Designing a nanobody against a Bacillales monooxygenase

The target monooxygenase: MSAITINAILTAKPGKEDLLLKELQAVLEPSRAEAGCVQYVLHESMEKQGVFVFYEIWKDEEALKAHVEADHYKNYREKTADLVAERQVFRLRQI

The starting nanobody, numbered sequentially along its chain: QVQLVESGGGSVQAGGSLRLSCAASGNTSSIKTMGWFRQGPGKEREGVASILLSSGSTYYTDSVKGRFTISQDNAKNTIYLQMNSLKPEDTAMYFCAGTKMRDAYALLPSDMKYWGRGTQVTVSS

Structure prediction before any mutation:
Amino acid sequence: MSAITINAILTAKPGKEDLLLKELQAVLEPSRAEAGCVQYVLHESMEKQGVFVFYEIWKDEEALKAHVEADHYKNYREKTADLVAERQVFRLRQI
Amino acid sequence: QVQLVESGGGSVQAGGSLRLSCAASGNTSSIKTMGWFRQGPGKEREGVASILLSSGSTYYTDSVKGRFTISQDNAKNTIYLQMNSLKPEDTAMYFCAGTKMRDAYALLPSDMKYWGRGTQVTVSS
Repeated sequence: MSAITINAILTAKPGKEDLLLKELQAVLEPSRAEAGCVQYVLHESMEKQGVFVFYEIWKDEEALKAHVEADHYKNYREKTADLVAERQVFRLRQI
Repeated sequence: QVQLVESGGGSVQAGGSLRLSCAASGNTSSIKTMGWFRQGPGKEREGVASILLSSGSTYYTDSVKGRFTISQDNAKNTIYLQMNSLKPEDTAMYFCAGTKMRDAYALLPSDMKYWGRGTQVTVSS
């Protein structure tokens, strides 16, 4: 009932696409290992180079909070801060 | 150029309240998320609260949740931090920050591009 879906949409800076992808891939396994992670999947846009989307499902708000406070999450954010031209995060509920 | 100016800091006894303000000026259309950070004596700068300006969605660090409230007045390009039930451990220089990221969870110093000069908050027991 309280599951939370996250769409995190990231656009790489020109020339940083491969570097960004490497960091996004590196955060997958630690995130999937979190007890509250229902799903954690990385997609790339088929239409626009360098656009990536995390599709995430967290079992509740406490699970999502634990994720954003985790060391692997903070590390990925720090390493990608200068690689990303745009970032947009939607917090979603299934309707 | 973006400028962020904090105000409202000061000294207060434990249990008291303060309200901080941060006015943004310049090319503010590039700022999508704003937040408050703090740096206590001998500590690293840490995120306190953030707000996604387009939606009003907020996020808080655990140590302040339920006590602090971040809010916005978009007509004035200003955010606020209402700090209630202050404790001595809340003593810090408080900084306003902004980023072009559209992410209410943007609460790491590395997420932020624009920084204010800070306003001191001192809480005595």

All structures and effects here were computed by comparing predicted interfaces, and none was measured.

The first mutant was Y105→M, in the nanobody's CDR3. The tyrosine had rested against the target's helical L64 and V68 and hydrogen-bonded to its strand residue R91. The substitution was predicted to improve binding and became the working design. Methionine lay against L64 and R91, while the nanobody's S57 and the backbone of T58 gained hydrogen bonds to R91. A slimmer, flexible side chain may have let CDR2 settle closer, outweighing the loss of Y59's hydrogen bond to target E69 and some D103 packing against target R87.

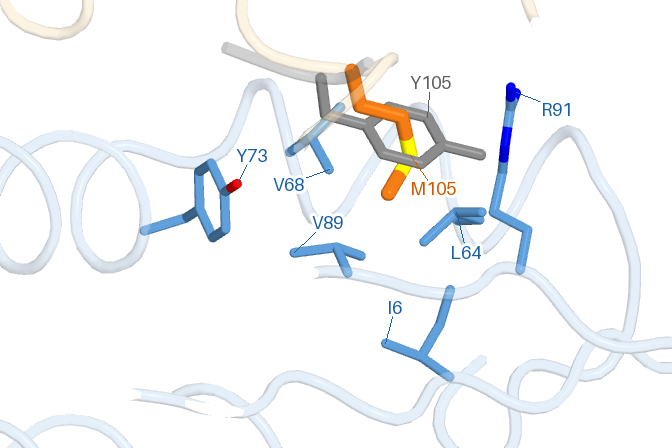
Y105→M near target L64, V68 and R91, with the old side chain gray, the new one orange and target residues blue. Only one of the repeated predictions is pictured each time, with dashes for its possible hydrogen bonds; the text goes by what most predictions agree on, which may be fewer bonds.

Next came M101→E/D103→R in CDR3. M101 had leaned on target R87, while D103 formed salt bridges with target R77 and R87 and touched V89. The pair was predicted to impair binding severely, and the model could not place the nanobody reliably. Putting a positive charge between arginines was a plausible cause, though the substitutions were not separated.

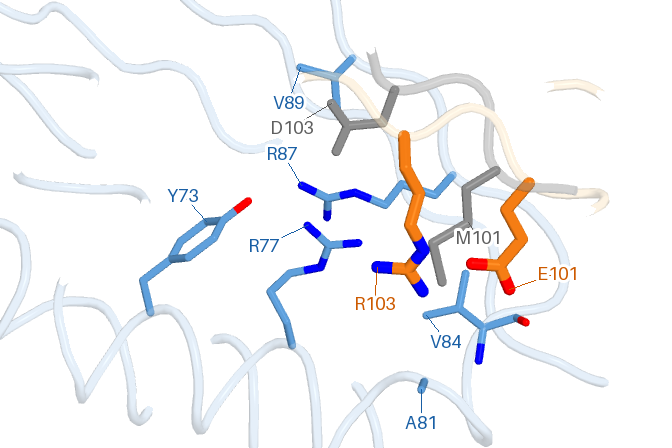
M101→E/D103→R laid onto the earlier pose, near target R77, R87 and V89.

R102→N/M105→F changed both the methionine beside target L64 and R91 and an arginine that touched target Q88 and paired its backbone with R87 and V89. Binding was predicted to be greatly impaired, with no dependable complex. Asparagine can make the same backbone bonds, so the old contacts offered no simple explanation.

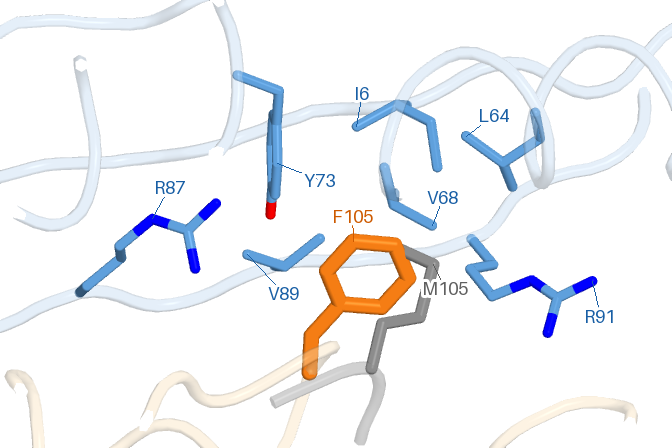
The M105→F substitution near target L64, V68 and R91.

Y59→A trimmed a CDR2 tyrosine that had lain against target V68. This alone was predicted to impair binding heavily and left the docking uncertain. The broad ring probably covered the hydrophobic valine in a way that a methyl group could not.

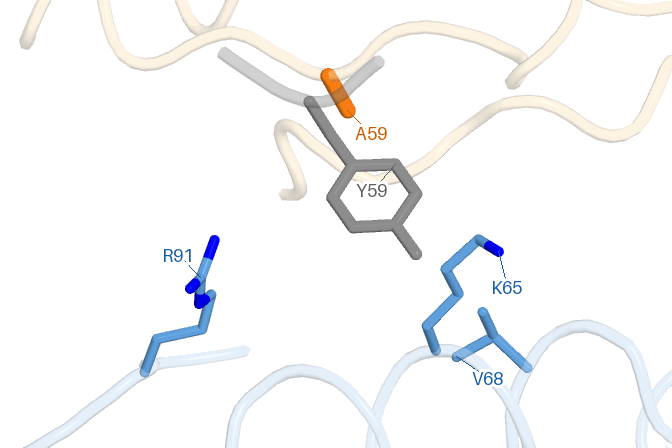
Y59→A near target K65, V68 and R91.

In D103→A/L108→M, the aspartate bridging target R77 and R87 changed along with a CDR3 leucine resting on the helical K74 and R77. The model predicted sharply impaired binding and found no convincing arrangement. Alanine cannot form salt bridges, which may have been enough, but methionine's share was unknown.

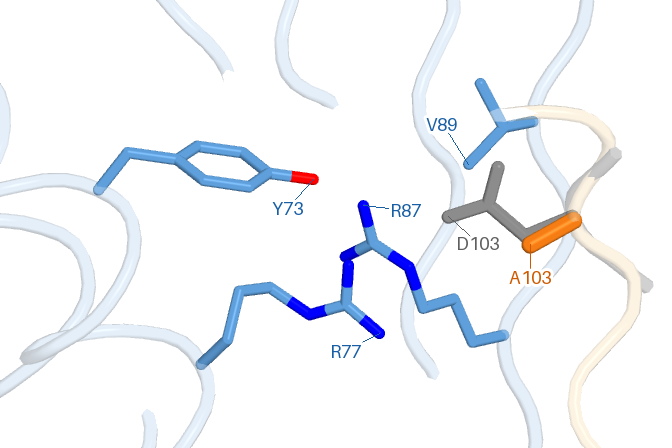
The D103→A substitution laid onto the earlier pose, near target R77, R87 and V89.

R102→G/D103→Y replaced the neighbors that held the target strand at R87 to V89 and reached across to R77. Predicted binding was again badly impaired, without a trustworthy pose. Glycine might have loosened the paired backbone, and tyrosine put a bulky neutral ring where the negative charge had been.

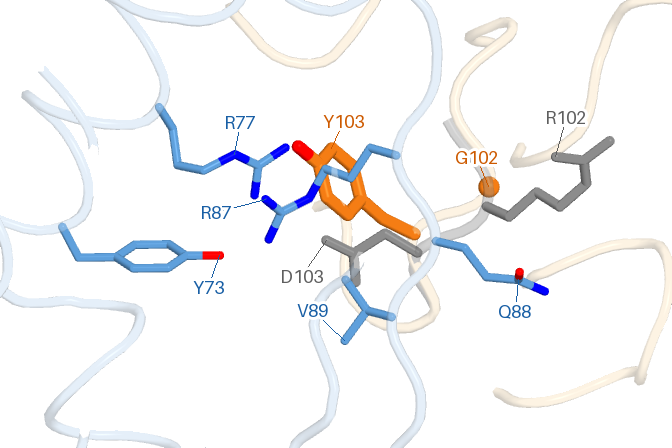
R102→G/D103→Y laid onto the earlier pose, near target R77, R87, Q88 and V89.

D111→F exchanged another CDR3 aspartate, also salt-bridged to target R77, for an aromatic residue. It was predicted to impair binding drastically, and the nanobody's position became unclear. Apparently R77 needed this acidic partner even with D103 present.

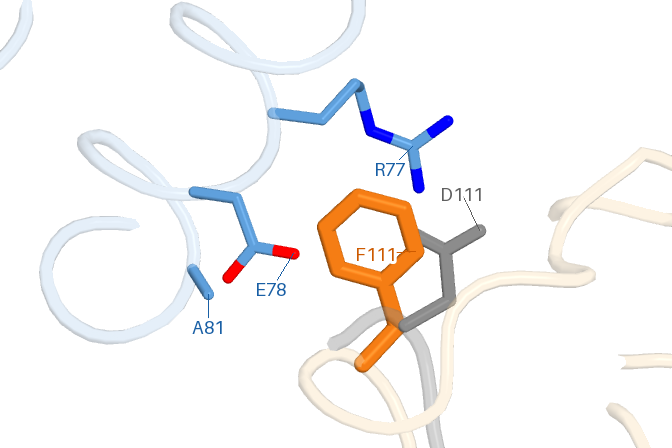
D111→F near target R77, E78 and A81.

D103→G removed the side chain that had touched target V89 and paired with R77 and R87. The prediction was a large impairment of binding, with no settled complex. As a lone substitution, it showed that position 103 mattered in itself. Since arginine, alanine, tyrosine and glycine all lacked the carboxylate, lost charge pairing was the simplest common explanation.

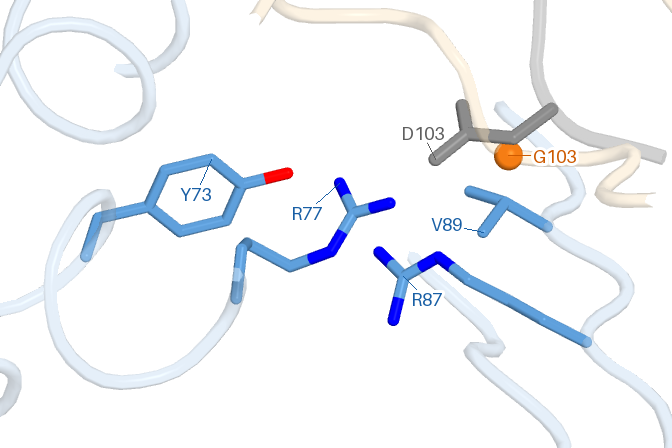
D103→G laid onto the earlier pose, near target R77, R87 and V89.

M105→V put a short, branched residue where methionine had met target L64 and R91. Binding was predicted to be strongly impaired, and no reliable pose emerged. Being hydrophobic was evidently insufficient, perhaps because valine lacked methionine's reach and flexibility.

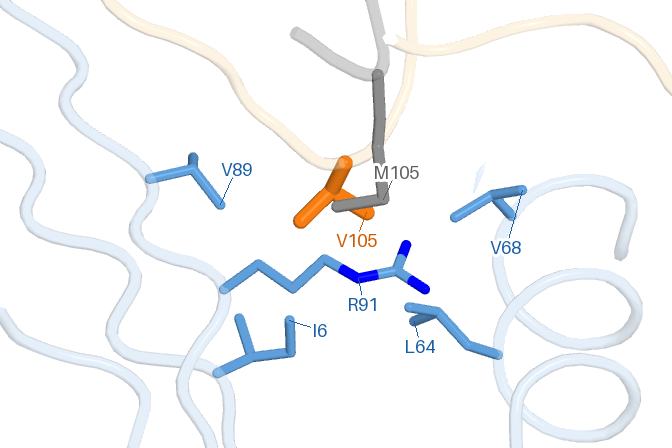
M105→V near target L64, V89 and R91.

M101→F/M105→F made aromatics of both methionines, the first lying on target R87 and the second on L64 and R91. This mutant was predicted to impair binding. F101 added contacts with target A81 and V84, and F105 with V68 and V89. Touching more of the target did not make a better interface, and the contacts did not reveal why.

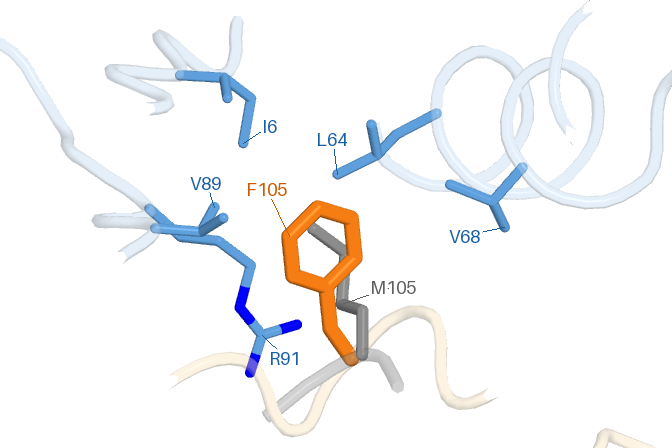
The M105→F substitution near target L64, V68, V89 and R91.

Y59→I/D111→W altered the tyrosine over target V68 and the aspartate paired with target R77. A severe impairment of binding was predicted, with the docking unresolved. Each position had already been sensitive on its own, and neither a smaller aliphatic residue at 59 nor an uncharged ring at 111 seemed likely to preserve the original role.

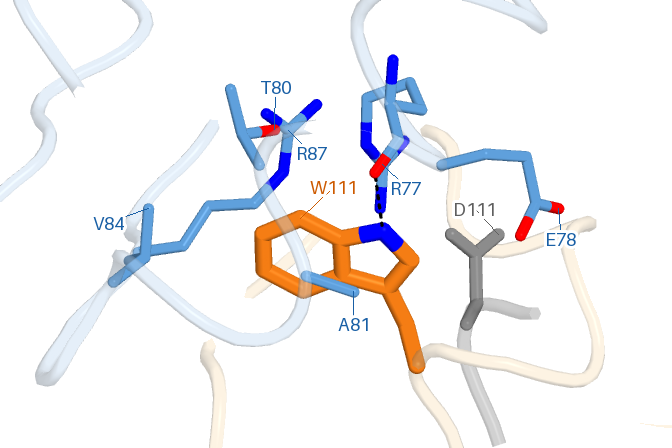
The D111→W substitution near target R77, E78, A81 and R87.

M105→F/S110→V combined a change beside target L64 and R91 with one at a CDR3 serine touching the helical E78. Together they were predicted to impair binding greatly, although a pose remained. F105 added target V68, V110 added A81, and the nanobody's M101 reached target E86, but L108 lost target K74. The bulkier residues may have shifted the loop along the helix.

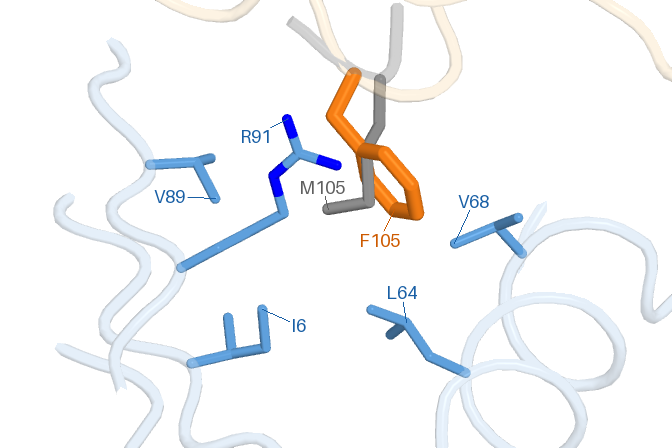
The M105→F substitution near target L64, V68 and R91.

S110→D changed only that serine next to target E78. It was predicted to impair binding. The new carboxylate sat close to the glutamate's, so repulsion was the likely reason. An acid suited position 111, facing an arginine, but not the position just before it.

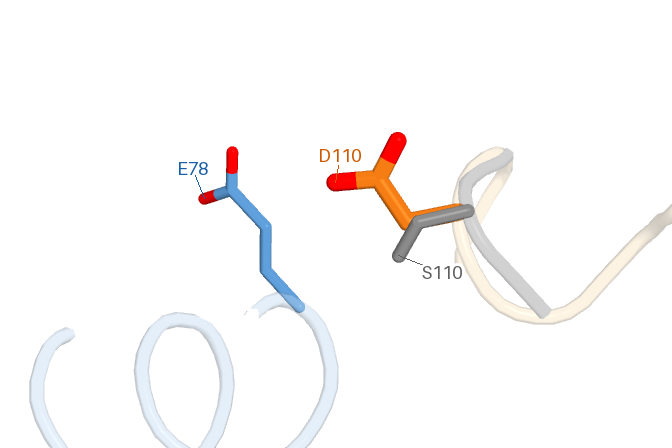
S110→D beside target E78.

In K100→I/M101→Y, the CDR3 lysine had only grazed target K13, V84 and A85, and the methionine had rested on R87. The pair was predicted to improve binding and became the working design, alongside M105. I100 just brushed A85, and Y101 kept the contact with R87. Removing a positive charge near K13 may have helped, as may laying a ring against an arginine, but neither substitution was tested alone.

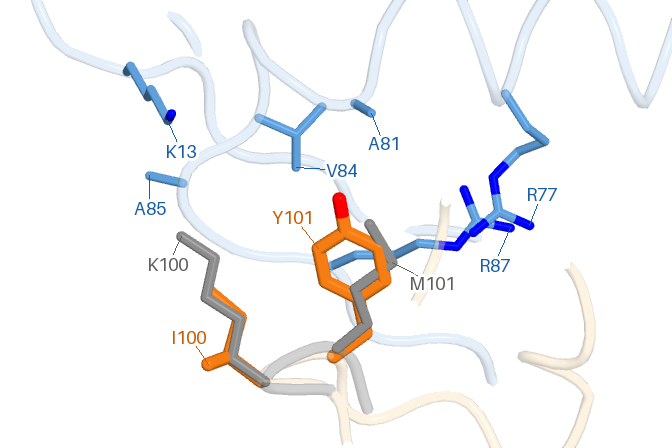
K100→I/M101→Y near target K13, V84, A85 and R87.

Y59→R/M105→L followed. The tyrosine now lay against target K65 as well as V68, and the methionine still met L64 and R91. The model predicted heavily impaired binding and gave no credible placement. Arginine would have brought positive charge toward the target lysine, while branched leucine may have fitted less easily than methionine.

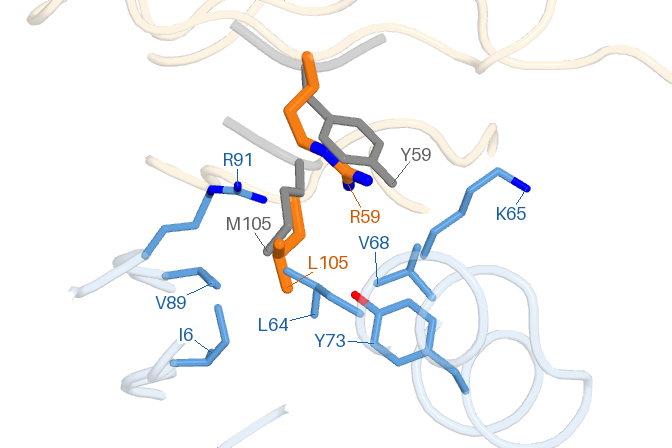
Y59→R/M105→L near target L64, K65, V68 and R91.

M105→F was then made by itself, at the same site by target L64 and R91. It was predicted to impair binding. The ring touched L64, V68 and V89 but left R91, and the hydrogen bonds from the nanobody's S57 and T58 to R91 vanished. A close approach between the nanobody's K65 and the target's K65 also disappeared, without making up the loss. As with the original tyrosine, a ring here seemed to keep CDR2 from R91, though those bonds had survived with F105 in earlier combinations.

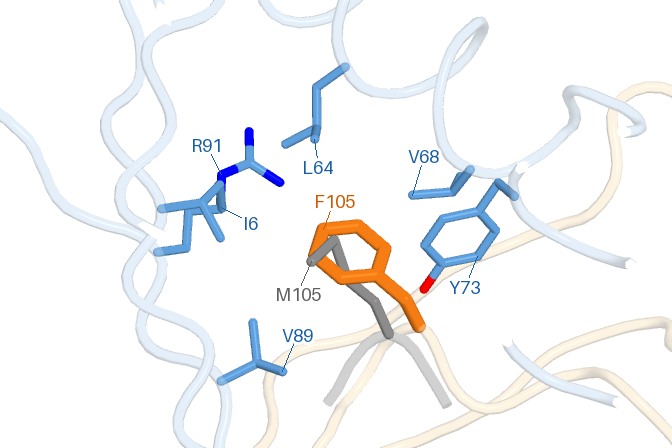
M105→F near target L64, V68, V89 and R91.

L108→R put a charge in place of the leucine lying on target K74 and R77. Binding was predicted to be impaired by a wide margin. Arginine kept only K74, and although the two K65 residues again parted, the nanobody lost D103's salt bridge to R77 and S110's contact with E78. An added positive charge probably disturbed the pairing around this already basic patch.

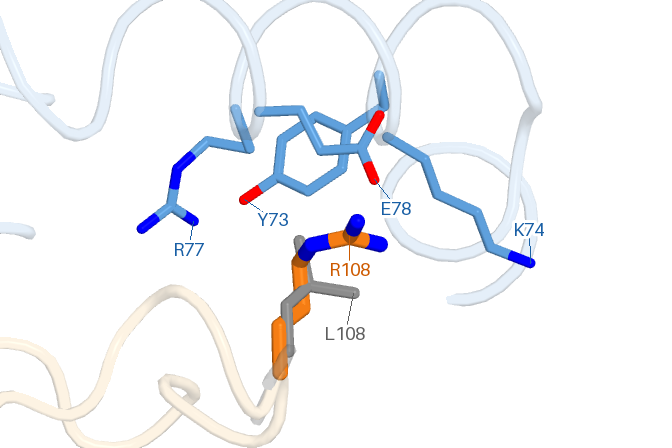
L108→R near target K74, R77 and E78.

The best design overall carried K100→I/M101→Y/Y105→M, had a confidently modelled interface and was predicted to improve binding over the start.

Its sequence: QVQLVESGGGSVQAGGSLRLSCAASGNTSSIKTMGWFRQGPGKEREGVASILLSSGSTYYTDSVKGRFTISQDNAKNTIYLQMNSLKPEDTAMYFCAGTIYRDAMALLPSDMKYWGRGTQVTVSS

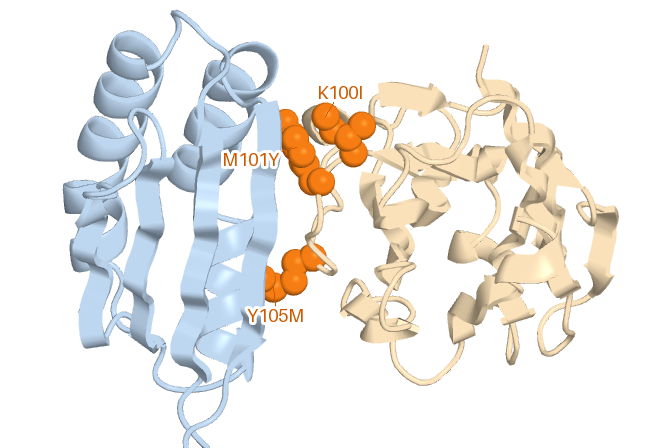
The final complex, with the target pale blue, the nanobody pale orange and the changed side chains as orange spheres.

For this target, the predictions favored aspartates at nanobody positions 103 and 111, meeting the target's R77 and, from 103, R87. They favored keeping R102, whose backbone paired with the strand at R87 and V89, and leucine at 108 against K74 and R77. Position 59 did best with tyrosine over target V68. Position 105 did best with flexible methionine against L64 and R91, with S57 and T58 also bonding to R91. Isoleucine at 100 and tyrosine at 101 were favored as a pair, and small, neutral serine suited 110.

The predictions argued against removing either aspartate, shrinking Y59, or placing rings or branched side chains at 105. They also disfavored positive charge at 108, beside the target's basic helix patch, and negative charge at 110, beside E78.